The starting design is a nanobody predicted to sit across two helices of its target, an HTH arsR-type domain-containing protein from unclassified Bacillota.

Target: MELEPWEYFAFRLLGNPARFQMLRALKQTPMTSREMAKNLELHLGAVSRDVSNMQDAGLLNIEFYNGCRRYSVNEQSLQILARHILDLCQESGET

Starting design: EVQLVESGGGLVQAGGSLGLSCSASGLTSRIVPMGWYRQAPGKQREFVARIRPFDRTDYADTVKGRFTISRDNAKNTVYLQMNSLKPEDTAVYYCSSKDYYGRDYWGQGTLVTVSS

Modelled complex:
């Protein structure tokens, strides 16, 4: 079965160490791009571009937290992607 | 080949309404129209509206409450309903989309003219 375009984009984005580290950090607490760059010792420009792409792929939410807009993980999107992987594991040669 | 085709542009009186649509063709399983931008004569292209996965929408402040973006994934089509139109909304409206590599695609544009 064909995936939606955002799902392919999301899978591609997950295949990167820095972006996966950002997701792990955001699972702990919502953060701004500046906070992520500082905490993960990443360049702010690269973080900002990755966050923009992850948001466009549906991996991130924006929420108002502690007086400003912060990113958080869209857990629904991760569950959808995980289901696709598990479905591959359960596929048979049935027609 | 990927193509984005806008339609629905035209001349409308101030206070009126107009609906735009954008259809994607070609590699339709790999591209989704994601939003609308506009460019008035002598101005930079500006953001109007965007729809993201899970129907997350964003609007420019100048159009909030008047414009509504929506999507029909089955038809690979994005719509922009424009109400309470003003002469300042006169522009060429461009559809935009993104593929799964994150590359941006643009349509040819459709002219909207709002007369007073």

The structures here are computed, and every verdict on binding comes from scoring a modelled interface rather than from a measurement. Numbering is sequential along each chain, with no antibody scheme applied.

On the target's N-terminal helix, binder V32 rests on P5, Y100 on Y8 and F9, K98 on F9, and Y101 on R12. Binder P53 and F54, in CDR2, cover target W6. Binder R52 and K98 form salt bridges with target D56 in the other helix, and binder R56 hydrogen-bonds to target N61 in a nearby strand. Each variant is built on and compared with the best design so far, the template.

The first variant makes three CDR2 edits, R50->T, F54->V and R56->Y. R50 grazes target D56, F54 lies against target W6, Q76, S77 and I80, and R56 bonds to target N61. Predicted binding is weaker, and the model cannot place the binder reliably. Losing two positive charges and an aromatic ring could matter, but their effects cannot be separated.

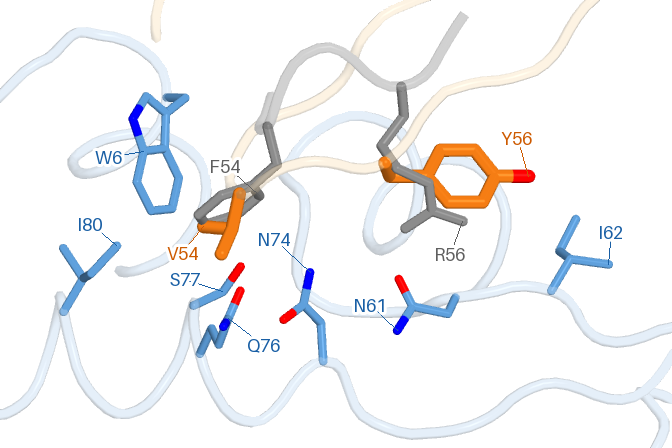
F54->V and R56->Y near target W6, N61 and I80, with old side chains gray, new ones orange and target residues blue. The close-ups each come from a single predicted structure, whose polar contacts are dashed; the description keeps to bonds found in a majority of the models.

Next come T28->D, F54->V and G102->N. T28 brushes target P5, F54 covers target W6 and its neighbors, and G102 brushes target F9. The variant is inferior by the score, with no dependable pose. The recurring F54->V suggests that valine is too small for that hydrophobic patch, though it is never tested alone.

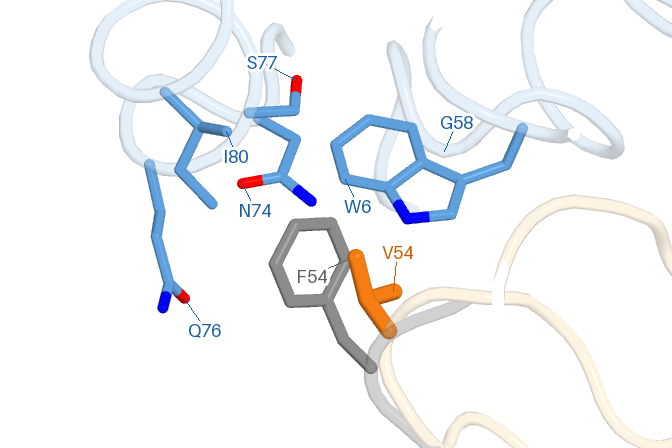
F54->V near target W6, Q76, S77 and I80, with the variant laid onto the template's pose.

T28->F, S29->N and G102->S alter residues at the rim: T28 and S29 skim target P5, and G102 skims target F9. Predicted affinity decreases, and the docking becomes uncertain. Such faint contacts do not explain the result.

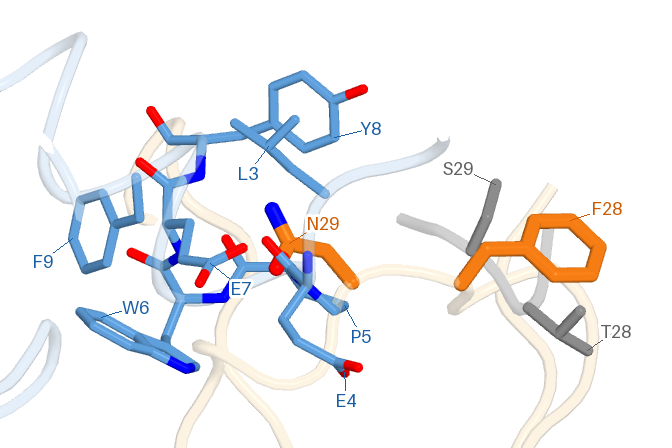
S29->N and T28->F near target E4, P5 and W6, with the variant laid onto the template's pose.

Another variant combines V32->M, P33->A and Y100->S. V32 rests on target P5, P33 has no lasting contact, and Y100 leans on target Y8 and F9. Predicted binding is improved, and this becomes the template. M32 reaches target P5, W6, F9 and D56, A33 meets target D56, and S100 sits against target P5. Binder R50 gains a salt bridge to target D56, while binder Y59 and Y101 gain backbone hydrogen bonds to target R69 and R12, respectively. The binder may be seating more closely, though no single edit can take the credit.

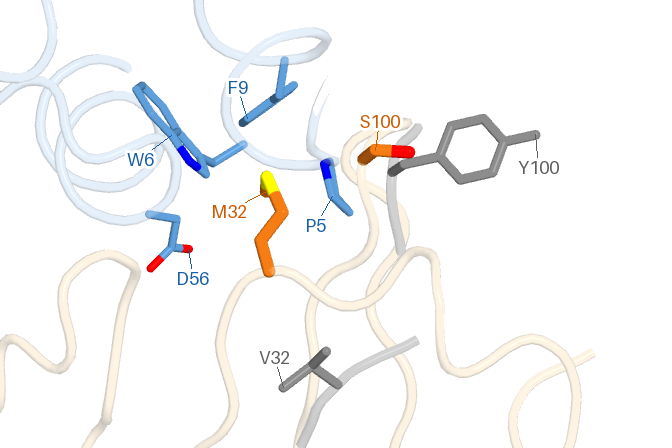
V32->M and Y100->S beside target P5, W6, F9 and D56, with the old binder laid onto the new pose.

R50->I, R52->Y and S100->V replace both arginines that pair with target D56, plus the serine against target P5. Predicted binding is much weaker, and no trustworthy complex emerges. The likeliest reason is that neutral side chains leave the aspartate short of charged partners.

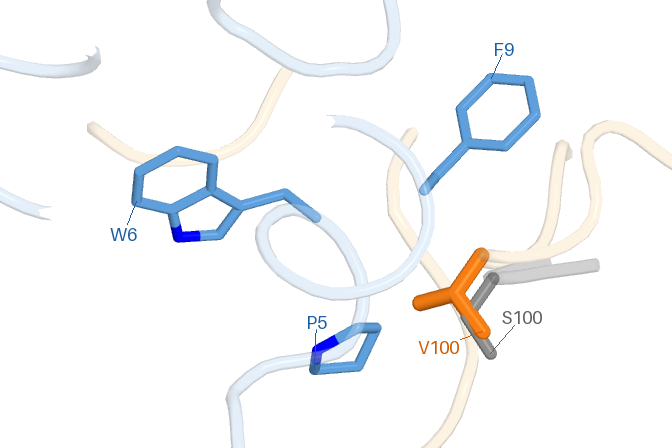
S100->V near target P5, W6 and F9, with the variant laid onto the template's pose.

With M32->Y and Y101->W, the edits fall on the methionine nestled among target P5, W6, F9 and D56, and the tyrosine with a backbone hydrogen bond to target R12. The variant is far inferior by the score and has no settled pose. A rigid ring may not fit where flexible methionine does, although the tryptophan could also be responsible.

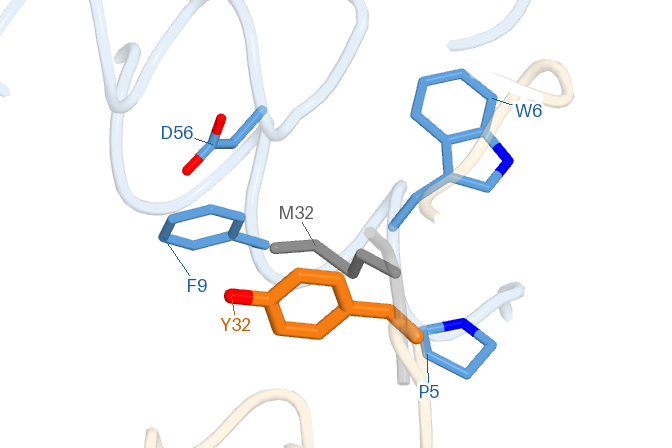
M32->Y among target P5, W6, F9 and D56.

Then come S29->I, R50->T and G102->A. S29 grazes target P5, R50 pairs with target D56, and G102 grazes target F9 and R12. Predicted affinity decreases sharply, and the binder's placement is unclear. Threonine cannot supply the salt bridge, and alanine may restrict a loop shape that glycine allows.

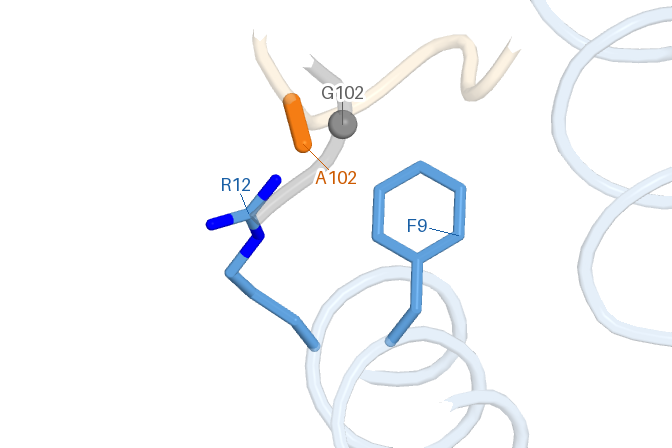
G102->A near target F9 and R12, with the variant laid onto the template's pose.

T28->V and S100->Q change a residue with no stable contact and the one against target P5. This is expected to be a stronger binder, and both edits enter the template. V28 still makes no consistent contact, while Q100 spans target P5 and Y8. Glutamine's longer reach is the likelier explanation, though an indirect effect of valine remains possible.

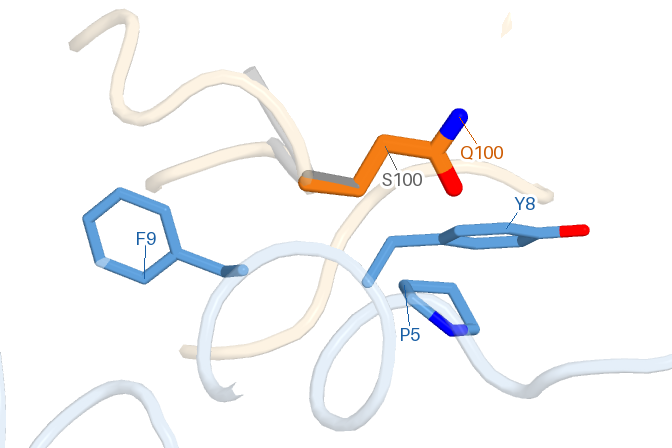
S100->Q beside target P5, Y8 and F9.

M32->Y and Q100->W act on the same target helix, where M32 touches P5, W6 and F9, and Q100 touches P5 and Y8. Predicted binding is greatly reduced, with no reliable docking. Two large rings probably crowd a surface that already carries its own aromatics.

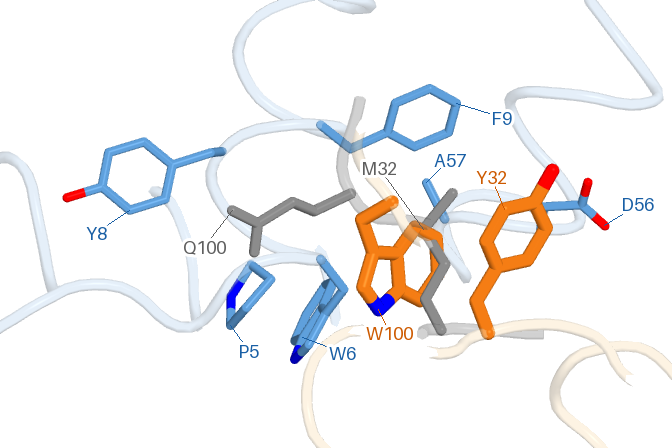
Q100->W and M32->Y around target P5, W6, Y8 and F9.

The next pair is R30->A and G102->P. R30 only brushes target P5, and G102 brushes target F9 and R12. The result is far inferior by the score. P102 does settle against target F9, and Q100 gains a backbone hydrogen bond to target R12. However, binder A33 and R50 lose their contacts with target D56, and binder D58 loses a salt bridge to target R69. Proline may shift the binder, buying local contact at the expense of distant ones.

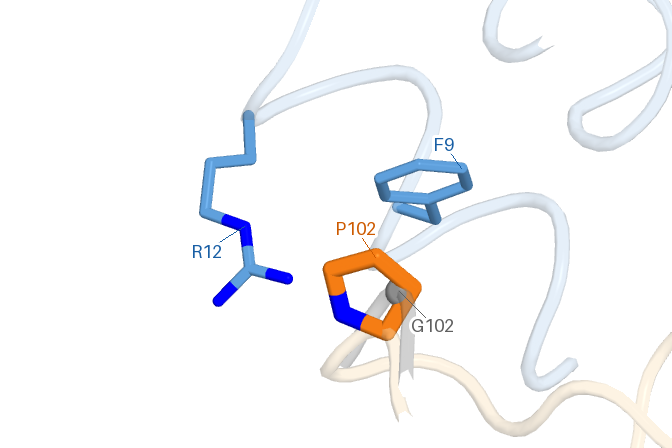
G102->P beside target F9 and R12.

R50->K, D58->S and Y101->K edit three polar contacts. R50 pairs with target D56, D58 pairs with target R69 and touches target I62, and Y101 has the backbone bond to target R12. Predicted binding is much weaker. K50 keeps the salt bridge and K101 the backbone bond, but S58 holds nothing, and the A33 contact with target D56 and Y59 bond to target R69 disappear. Losing the grip on that arginine probably hurts, and K101 may also repel target R12.

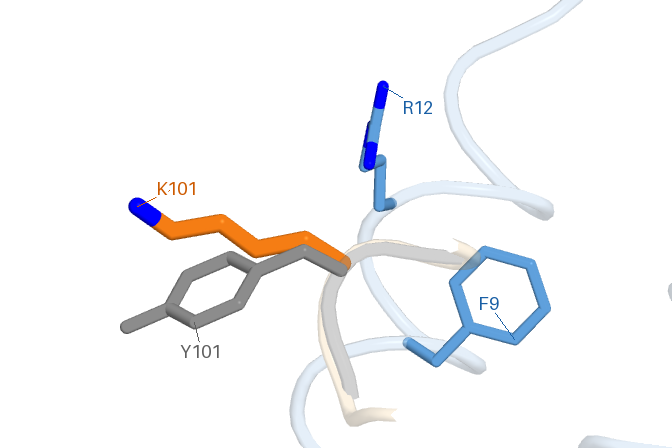
Y101->K beside target F9 and R12.

P53->H, Y101->F and G102->N follow. P53 lies against target W6, D56 and G58, Y101 bonds to target R12, and G102 skims target F9 and R12. Predicted affinity decreases steeply, and the model finds no convincing arrangement. Histidine may be too bulky or polar for the proline's niche, but the CDR3 edits cloud that reading.

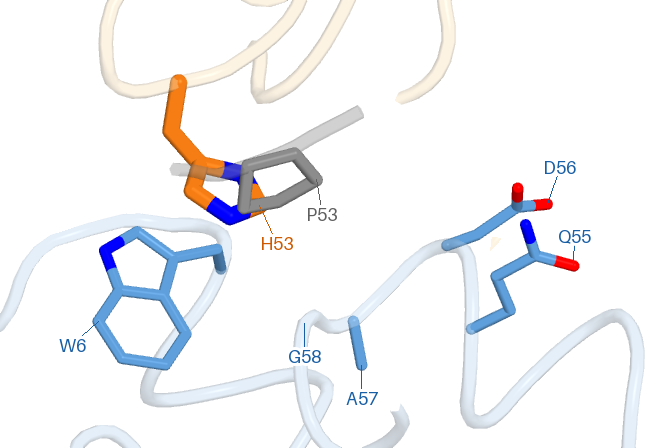
P53->H near target W6, Q55, D56 and G58.

I31->V and R52->S alter a residue that grazes target P5 and one that lies along target Q55 and pairs with target D56. This is expected to be a much weaker binder. V31 grazes the same proline, S52 hydrogen-bonds to the backbone of target Q55 and still touches D56, and binder M32 and P53 pick up target A57. Since position 31 changes so little, the missing salt bridge is the probable cause.

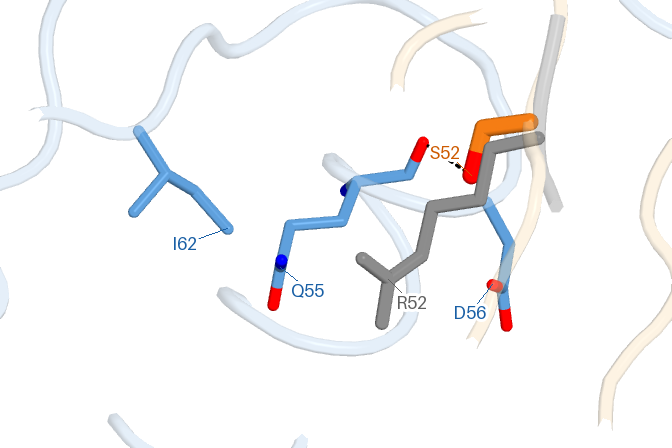
R52->S beside target Q55, D56 and I62.

Next are S29->G, M32->V and P53->V. S29 brushes target P5, M32 touches target P5, W6, F9 and D56, and P53 touches target W6, D56 and G58. Predicted binding is stronger, so all three edits join the template. G29 makes no lasting contact, V32 keeps target P5, W6 and F9, and V53 keeps target W6. Binder F54 lets go of target Q76, S77 and I80, but binder R30 now forms a salt bridge with target E2 and a hydrogen bond to the backbone of target L3. Glycine may free CDR1 to reach this acidic end of the target. Methionine, meanwhile, appears dispensable at 32.

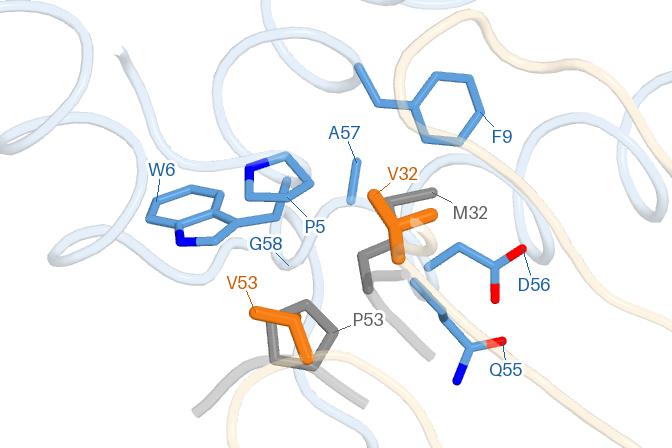
M32->V and P53->V near target P5, W6, F9 and D56.

In R50->K, Q100->V and Y101->D, the old residues hold target D56 by a salt bridge, target P5 and Y8 by contact, and target R12 by a backbone bond, respectively. Q100 also shares a backbone hydrogen bond with target F9. Predicted binding is reduced. K50 retains its bridge, V100 retains the side-chain contacts, D101 pairs with target R12, and K98 touches target D56. Yet the bond to target F9 goes, as does R30's hold on target E2 and L3, and these losses seem to outweigh the new charge pair.

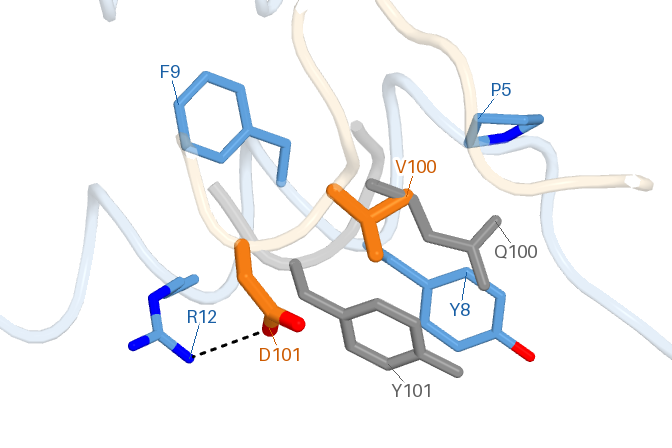
Q100->V and Y101->D beside target P5, Y8, F9 and R12.

A33->P, D58->E and Q100->Y change the residues facing target D56, target R69, and target P5, Y8 and F9, respectively. The variant is far inferior by the score, and its pose is unresolved. P33 and Y100 were both in the starting design, so they may suit only the original seating, or the longer glutamate may be misaligned with target R69.

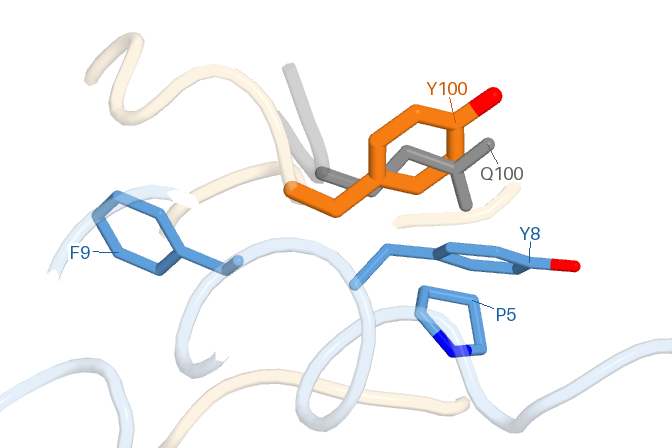
Q100->Y near target P5, Y8 and F9.

K98->G and Y101->Q both fall in CDR3, where K98 lies against target F9 and hydrogen-bonds to target N53, and Y101 bonds to target R12. Predicted binding is greatly reduced, and no clear binding mode remains. Glycine removes both lysine interactions and may loosen the loop, though the glutamine could contribute.

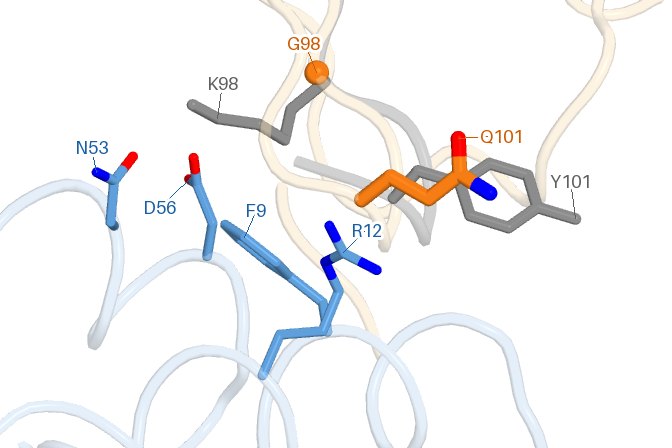
K98->G and Y101->Q near target F9, R12, N53 and D56, with the variant laid onto the template's pose.

R50->P, R52->Y and Y101->Q replace the arginines paired with target D56 and the tyrosine bonded to target R12. Predicted affinity decreases markedly. P50 holds nothing, Y52 touches only target Q55, and Q101 keeps the backbone bond. Binder F47, F54 and K98 gain contacts with target R69, I80 and D56, respectively, while R30 releases target E2 and L3. The added packing apparently cannot replace the lost salt bridges.

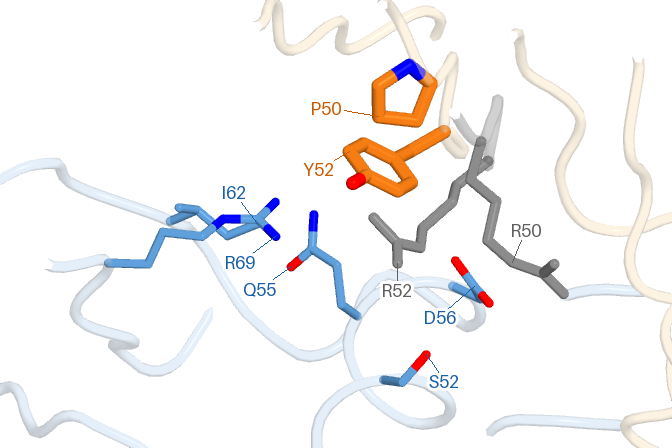
R52->Y and R50->P near target Q55, D56, I62 and R69.

V53->L, D58->R and K98->Y alter the residues against target W6, target R69, and target F9 and N53, respectively. Predicted binding is much weaker, and the complex cannot be modelled with confidence. R58 would face another arginine, and the larger leucine and tyrosine may add crowding.

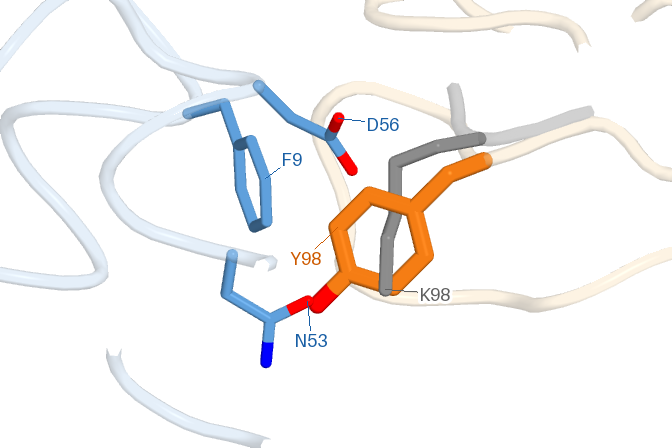
K98->Y near target F9, N53 and D56, with the variant laid onto the template's pose.

The best design overall is the template from S29->G, M32->V and P53->V. It differs from the start by T28->V, S29->G, P33->A, P53->V and Y100->Q. It is far superior to the start by the score, although confidence in its modelled interface is only moderate.

Final design: EVQLVESGGGLVQAGGSLGLSCSASGLVGRIVAMGWYRQAPGKQREFVARIRVFDRTDYADTVKGRFTISRDNAKNTVYLQMNSLKPEDTAVYYCSSKDQYGRDYWGQGTLVTVSS

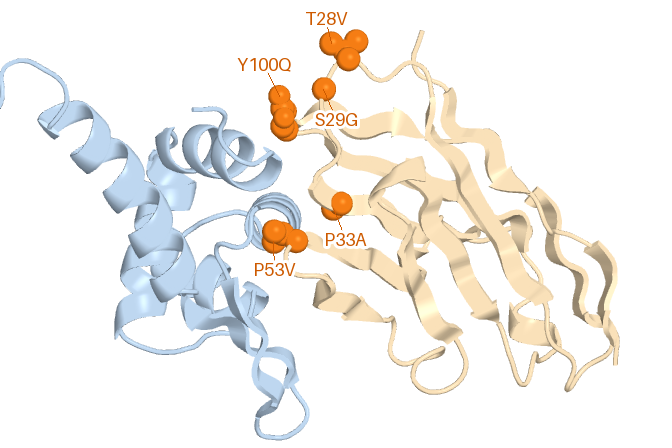
The whole final complex, with the target pale blue, the binder pale orange and side chains that differ from the start as orange spheres.

For this target, the predictions favor a ring of charge pairs around a snug hydrophobic patch. Target D56 is best served by arginines at binder 50 and 52, with a small alanine at 33. Lysine at 50 keeps the bridge but appears only in inferior variants. Binder D58 complements target R69, although binder K64 leaves a like charge nearby. Binder R30 engages target E2 and L3, and binder R56 hydrogen-bonds to target L60 and N61.

Over target P5, W6, Y8 and F9, the predictions favor valine or methionine at binder 32, valine at 53, phenylalanine at 54, lysine at 98 and glutamine at 100, followed by Y101 against target R12 and glycine at 102. They argue against stripping charge from around target D56, putting a positive residue at binder 58, adding bulky rings at 32, 53, 98 or 100, and replacing G102. Because the edits always come in groups, these preferences are inferences, best supported where a pattern recurs, as it does for the arginines at target D56.